# Designing a minibinder for gliding motility lipoprotein GldH

Target, GldH from Bacteroidota: MKKFYLIIIIVIIAIDTQSCKDKETIIYEKEILLNNNLWAKNEIIKFNFNINDTSKIYSCLIKIKIDTNYTYNKFIFSTTLKTPDGSYRQSGFETQIDEDYKQKFIDKEEGVMIIEKEIYNNVKFKEKGEYEIGVMHNLPQDIFNVRSVEVKVIEGRG

Starting binder: MSLLDRVRDIAGPNAELLGSSDGDSEVPFDVFVPGPPENPDERIIALADLALGKRVRQLRPRR

This is the structural model for those sequences.
Amino acid sequence: MKKFYLIIIIVIIAIDTQSCKDKETIIYEKEILLNNNLWAKNEIIKFNFNINDTSKIYSCLIKIKIDTNYTYNKFIFSTTLKTPDGSYRQSGFETQIDEDYKQKFIDKEEGVMIIEKEIYNNVKFKEKGEYEIGVMHNLPQDIFNVRSVEVKVIEGRG
Amino acid sequence: MSLLDRVRDIAGPNAELLGSSDGDSEVPFDVFVPGPPENPDERIIALADLALGKRVRQLRPRR
Repeated sequence: MKKFYLIIIIVIIAIDTQSCKDKETIIYEKEILLNNNLWAKNEIIKFNFNINDTSKIYSCLIKIKIDTNYTYNKFIFSTTLKTPDGSYRQSGFETQIDEDYKQKFIDKEEGVMIIEKEIYNNVKFKEKGEYEIGVMHNLPQDIFNVRSVEVKVIEGRG
Repeated sequence: MSLLDRVRDIAGPNAELLGSSDGDSEVPFDVFVPGPPENPDERIIALADLALGKRVRQLRPRR
């Protein structure tokens, strides 16, 4: 009889912890498909979203789906965040593409490698209004191996 | 010529480096440009080309 009560207690505790994790809200999510997998050099892929509550924290994630035939040892990209007043922040990123990466991050259904990067983690936006995330690759030429670029903006708790 | 001087030549005299922008980080640069600047996309492209310099020499074909 005491063992049965222990099982019930464990289930109640698990439910409470799951409830605490469900406070994030996706306020923006868009995937842009690239025609013929072409991402031109100097092409900035742009994502526009609105922030209505400056008292909240936000996280921004990038997902890039790349054909498994991609030939370089790393993928290099940069992002811009333009604020409503016209200011911007520009940041560079790189991901090593080695055999271990390919084994862990291949989406079997689509036949792609997925590069996922949290470019902003729990940040506040100072202004209400329209923001723009721009994404560009920093390889030295046009690349023909990119299926899509996706941006996700998540509103979190303070 | 410092990195900040080169960034400001491209992005404008009020551009700022954010965080730890040393030459050896996994995030090669992080730049704030107060706005609105003239021709922002051209400046964004030029700054990306500046940052690409050392990183191009680390690119090599896989296989």

All structures and outcomes here are computed, and none has been confirmed by experiment.

## P36K, L47D and L52R

What do three new charges do to the starting binder? They are predicted to diminish binding sharply, leaving no reliable pose. In the binder's second helix, L47 lies against target Q90 and L52 against N138, and charges may suit these snug sites poorly. Loop residue P36 only grazes the target. The start remains the current lead.

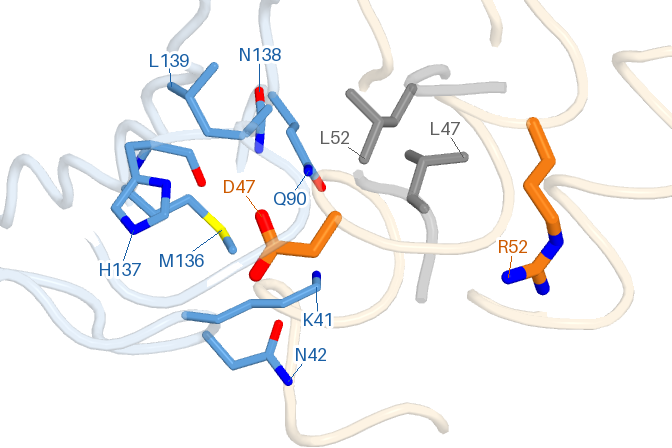
L52R and L47D overlaid on the earlier pose near target Q90 and N138, with old side chains gray, new ones orange and target residues blue. Each close-up shows one of several predicted models, with close polar atoms joined by dashes; a bond that most other predictions lack is treated as absent in the text.

## P37I and L59Y

How do these two loop edits fare? They are predicted to be harmless but bring no gain, and are not kept. I37 loosens the contact with target Y88. Binder L59 nestles among target Y72, K74, I76, L139 and P140, whereas the larger tyrosine only brushes T71 to N73. These losses do not explain the unchanged outcome.

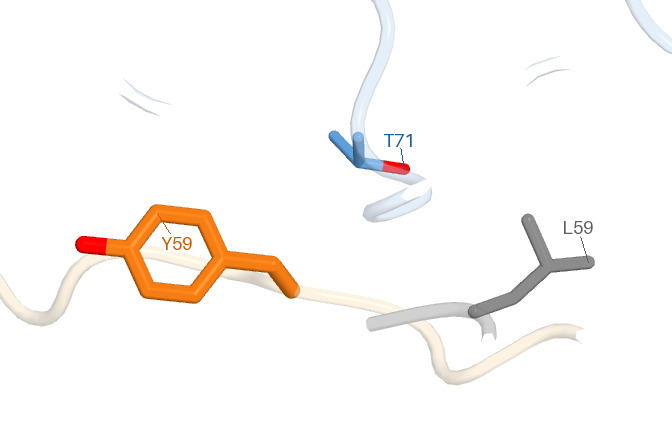
L59Y near target T71, with the old binder laid onto the new pose.

## F32A and R62H

What follows from shrinking a strand residue and a tail residue? This design is expected to be a stronger binder and becomes the current lead. A32 gives up phenylalanine's contact with target S87, while H62 keeps the backbone pairing with T71 and adds a hydrogen bond to the Y72 backbone. Elsewhere, binder E26 engages target E94 and K117, and binder P28 meets F93. This longer pairing may explain the gain, though neither edit is tested alone.

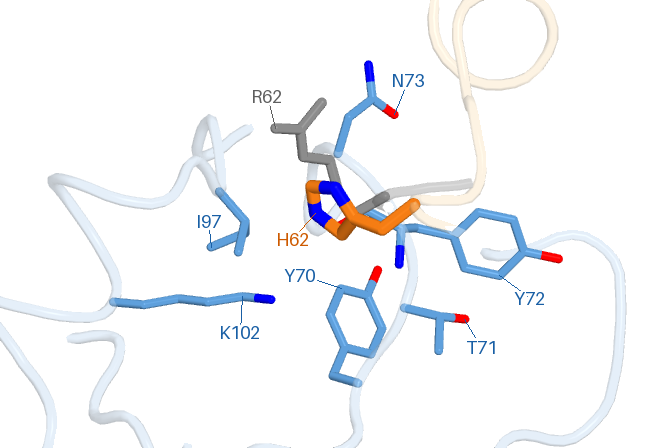
R62H beside target T71, Y72 and N73.

## D30E, V33A and I45L

Does the binder tolerate three conservative edits? They are predicted to be very harmful and are dropped, with no dependable pose found. In the current lead's second strand, D30 forms a salt bridge with target R89 and a hydrogen bond with S91, and V33 rests on Y88. Helix residue I45 touches target N42. Even with charge preserved, side-chain length and shape may matter.

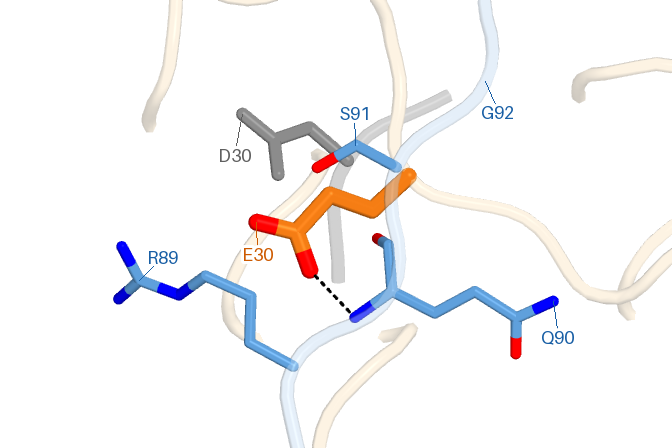
D30E near target R89 and S91.

## S25Y, D30T and A48D

What if a charge leaves the strand, another enters the helix, and a loop gains tyrosine? The edits are predicted to weaken binding greatly and are discarded. No trustworthy pose emerges. Threonine cannot reproduce the salt bridge to target R89, and D48 may crowd a charge near target M136. Binder S25 has no steady contact to lose.

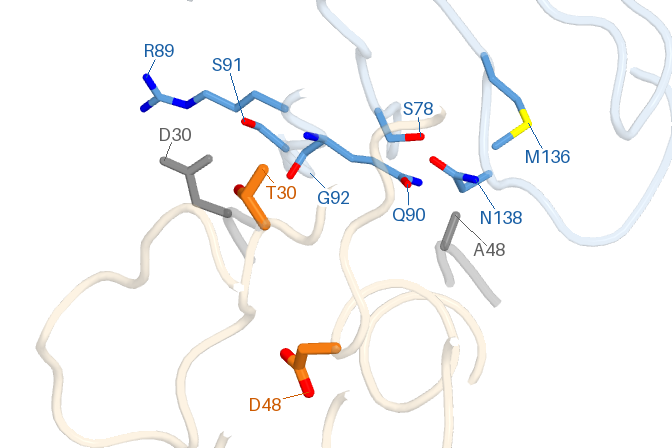
D30T and A48D overlaid on the earlier pose near target R89, S91 and M136.

## F29S and V31N

Can the second strand take two polar side chains? This design is expected to be a far weaker binder, with no settled pose, so the current lead stands. Binder F29 covers target Q90 to G92, and the backbones of F29 and V31 pair with G92 and Q90. Serine and asparagine could form those bonds too, but offer less nonpolar surface and probably stabilize the strand less.

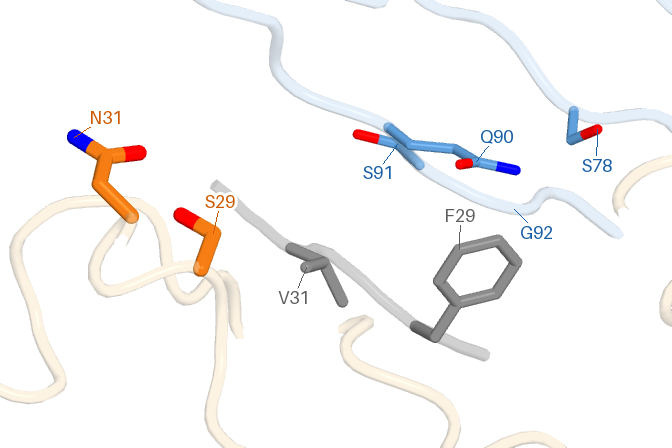
F29S and V31N overlaid on the earlier pose near target Q90, S91 and G92.

## I44Q and H62R

What happens with glutamine in the helix and arginine back in the tail? The pair is predicted to diminish binding severely and is rejected. Its pose is uncertain. Binder I44 fits among target I44, T80, Y88 and Q90, a largely nonpolar site where an amide may be unwelcome. Since the starting binder docks with R62, I44Q is the likelier cause.

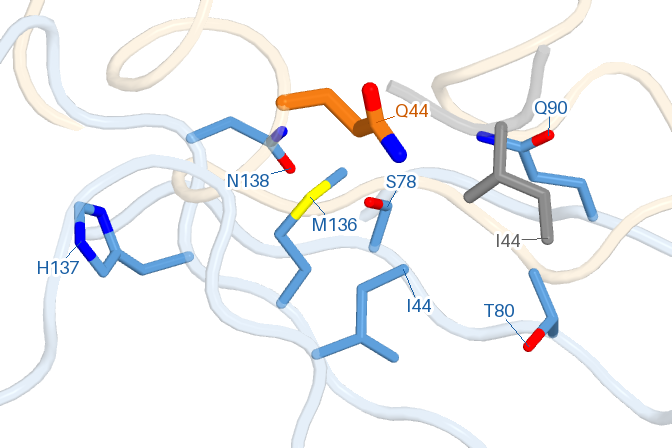
I44Q overlaid on the earlier pose near target I44, T80 and Q90.

## L52T, R60V and H62V

How do three beta-branched residues fare? They are predicted to be very harmful, yield no credible pose and are left behind. Threonine may be too short to replace binder L52 against target I76 and N138. In the tail, valines cannot offer the polar side chains that R60 and H62 lay along target T71 to N73.

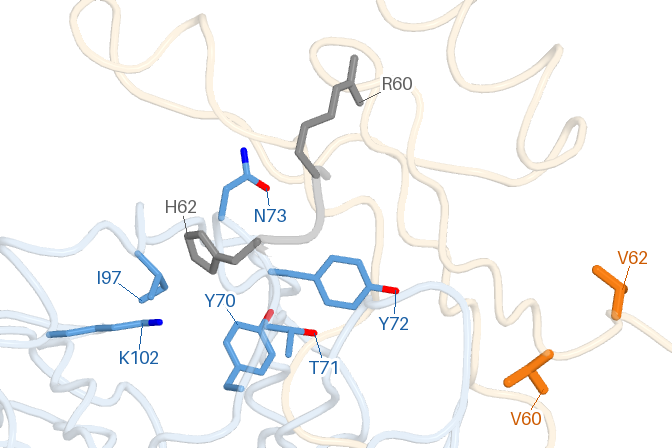
H62V and R60V overlaid on the earlier pose near target T71, Y72 and N73.

## L18Q and A32Y

What comes of one edit in each strand? They are predicted to weaken binding and are not adopted. Q18 largely loses leucine's contact with target R89. Y32 gains a hydrogen bond to target S87, but binder residues 26 to 28 lose contacts with F93 and E94, which may outweigh it.

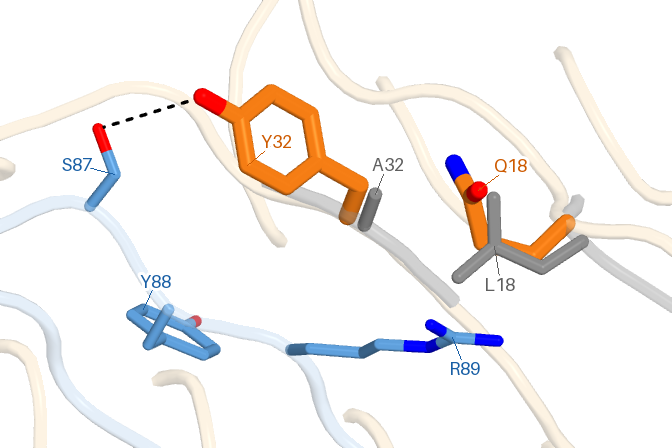
A32Y and L18Q near target S87 and R89.

## D41N and I44L

Do close substitutes serve in the second helix? This design is expected to be a much weaker binder and is set aside. Neutral N41 loses the salt bridge to target K46. L44 stays nonpolar but loses contact with target Y88 and the backbone hydrogen bond to Q90. Binder E26 also releases both its partners, suggesting that small changes here spread across the interface.

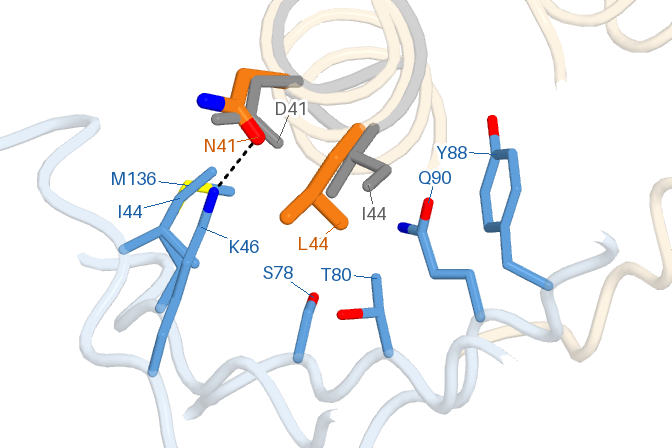
I44L and D41N near target K46, Y88 and Q90.

## P36K, P37L and H62R

What if two loop prolines go and the tail regains arginine? The edits are predicted to boost binding, and all three enter the current lead. K36 still touches target G86, while L37 leaves Y88. R62 hydrogen-bonds to the backbones of target T68 and Y70 and reaches I97, which may compensate for nearing the like charge of K102. Evidently P36K and H62R are not enough by themselves to cause the earlier setbacks.

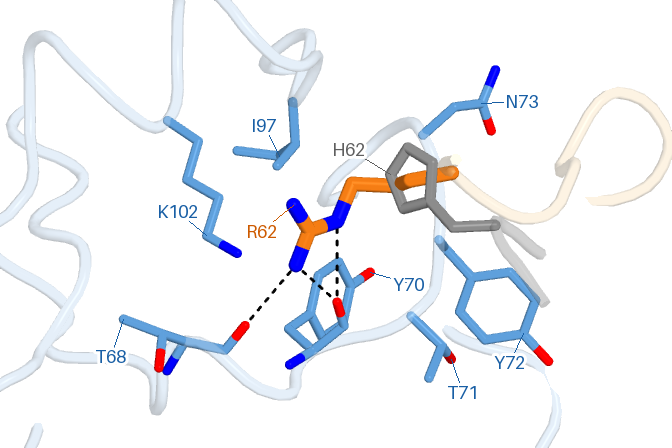
H62R near target T68, Y70, I97 and K102.

## E26L and V33T

What is the effect of trading polarity at the two ends of the second strand? The edits are predicted to weaken binding substantially and are dropped. L26 loses both the salt bridge to target K117 and the backbone bond to E94. T33 keeps its backbone bond to target Y88 but no longer nestles against it, perhaps because a hydroxyl replaces a methyl group.

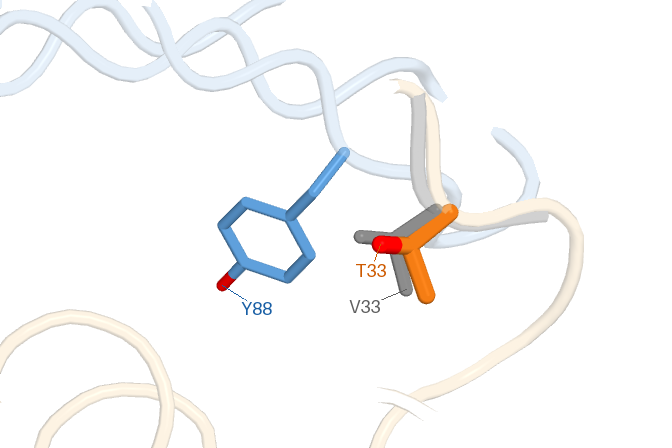
V33T beside target Y88.

## D30Q and V31D

Can the strand's negative charge move along by one position? The move is predicted to be very harmful, with no convincing pose, and the current lead stays. Q30 cannot form a salt bridge with target R89. Neighboring strand side chains point opposite ways, so D31 is unlikely to take over, and it may bury a charge.

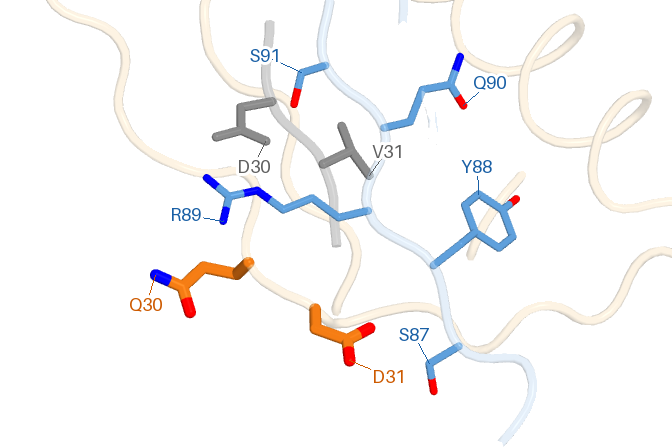
V31D and D30Q overlaid on the earlier pose near target R89, Q90 and S91.

## R60A and P61V

How do these neighboring tail edits fare? They are predicted to diminish binding and are not kept. A60 preserves the backbone bonds to target N73, and V61, like proline, only skims the target. Binder R62 loses its bond to target T68, possibly because the tail is less rigid, and binder D41 loses a salt bridge to K82.

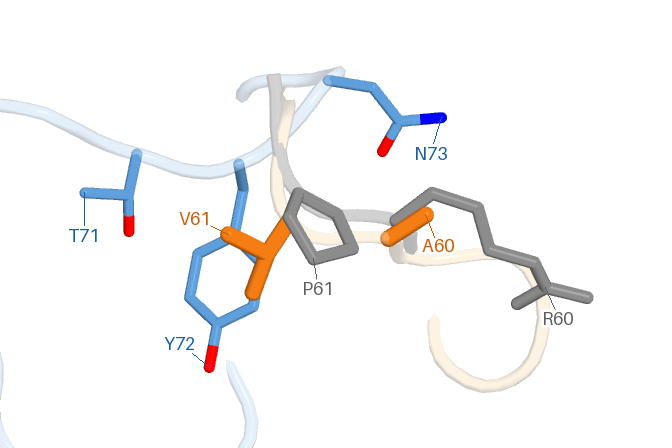
R60A and P61V near target T71, Y72 and N73.

## L18F and R43F

What do two phenylalanines bring? This design is expected to be a far weaker binder and is discarded. In the first strand, F18 meets target R89 less closely than leucine does, and helix residue F43 hardly reaches the target. Binder V33 loosens against Y88, although L37 and P40 gain contact there. These shifts only partly explain so large a drop.

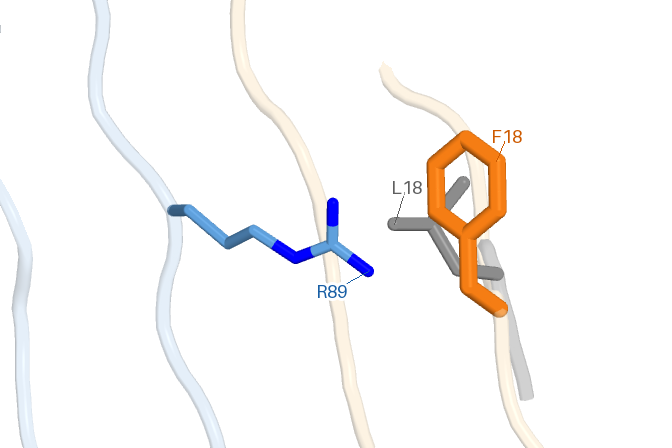
L18F beside target R89.

## A11M and P28V

What follows from methionine in the first helix and valine in the second strand? The edits are predicted to strengthen binding, and both are kept. M11 only grazes target Q90. V28 retains contact with target G92 and F93 and adds a backbone hydrogen bond to G92, plausibly because valine has the amide hydrogen that proline lacks. Binder L37 and P40 also settle against Y88. Neither edit is tested alone.

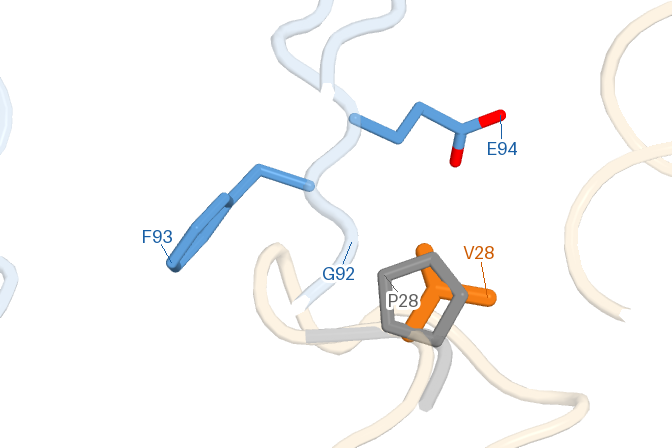
P28V beside target G92, F93 and E94.

## What GldH wants from a binder

The best design carries A11M, P28V, F32A, P36K and P37L, and is expected to be a far stronger binder than the start.

Final binder: MSLLDRVRDIMGPNAELLGSSDGDSEVVFDVAVPGKLENPDERIIALADLALGKRVRQLRPRR

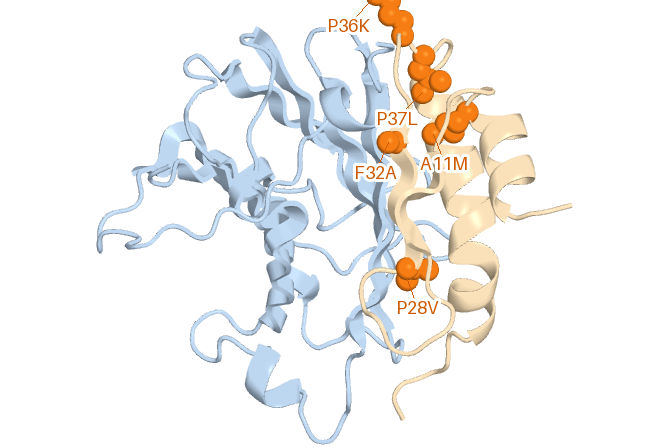
The final complex, with the target pale blue, the binder pale orange and side chains that differ from the start as orange spheres.

The predictions favor a binder whose residues 26 to 33 pair backbone to backbone with target Y88 to E94. That stretch does best with valine at 28, nonpolar F29, V31 and V33, a small residue at 32, and acidic E26 and D30 facing target K117 and R89. Binder L18 also rests against R89.

In the second helix, the predictions favor D41 opposite target K46, isoleucine at 44 against T80 and Y88, and leucines at 47 and 52. In the tail, they favor keeping R60 and P61, with arginine or histidine at 62 along target T71 and Y72.

They disfavor polar or charged replacements at the nonpolar contacts, removal of those acidic residues, and even close substitutes at 30 and 44. Because the edits come in groups, each single-position preference remains an inference.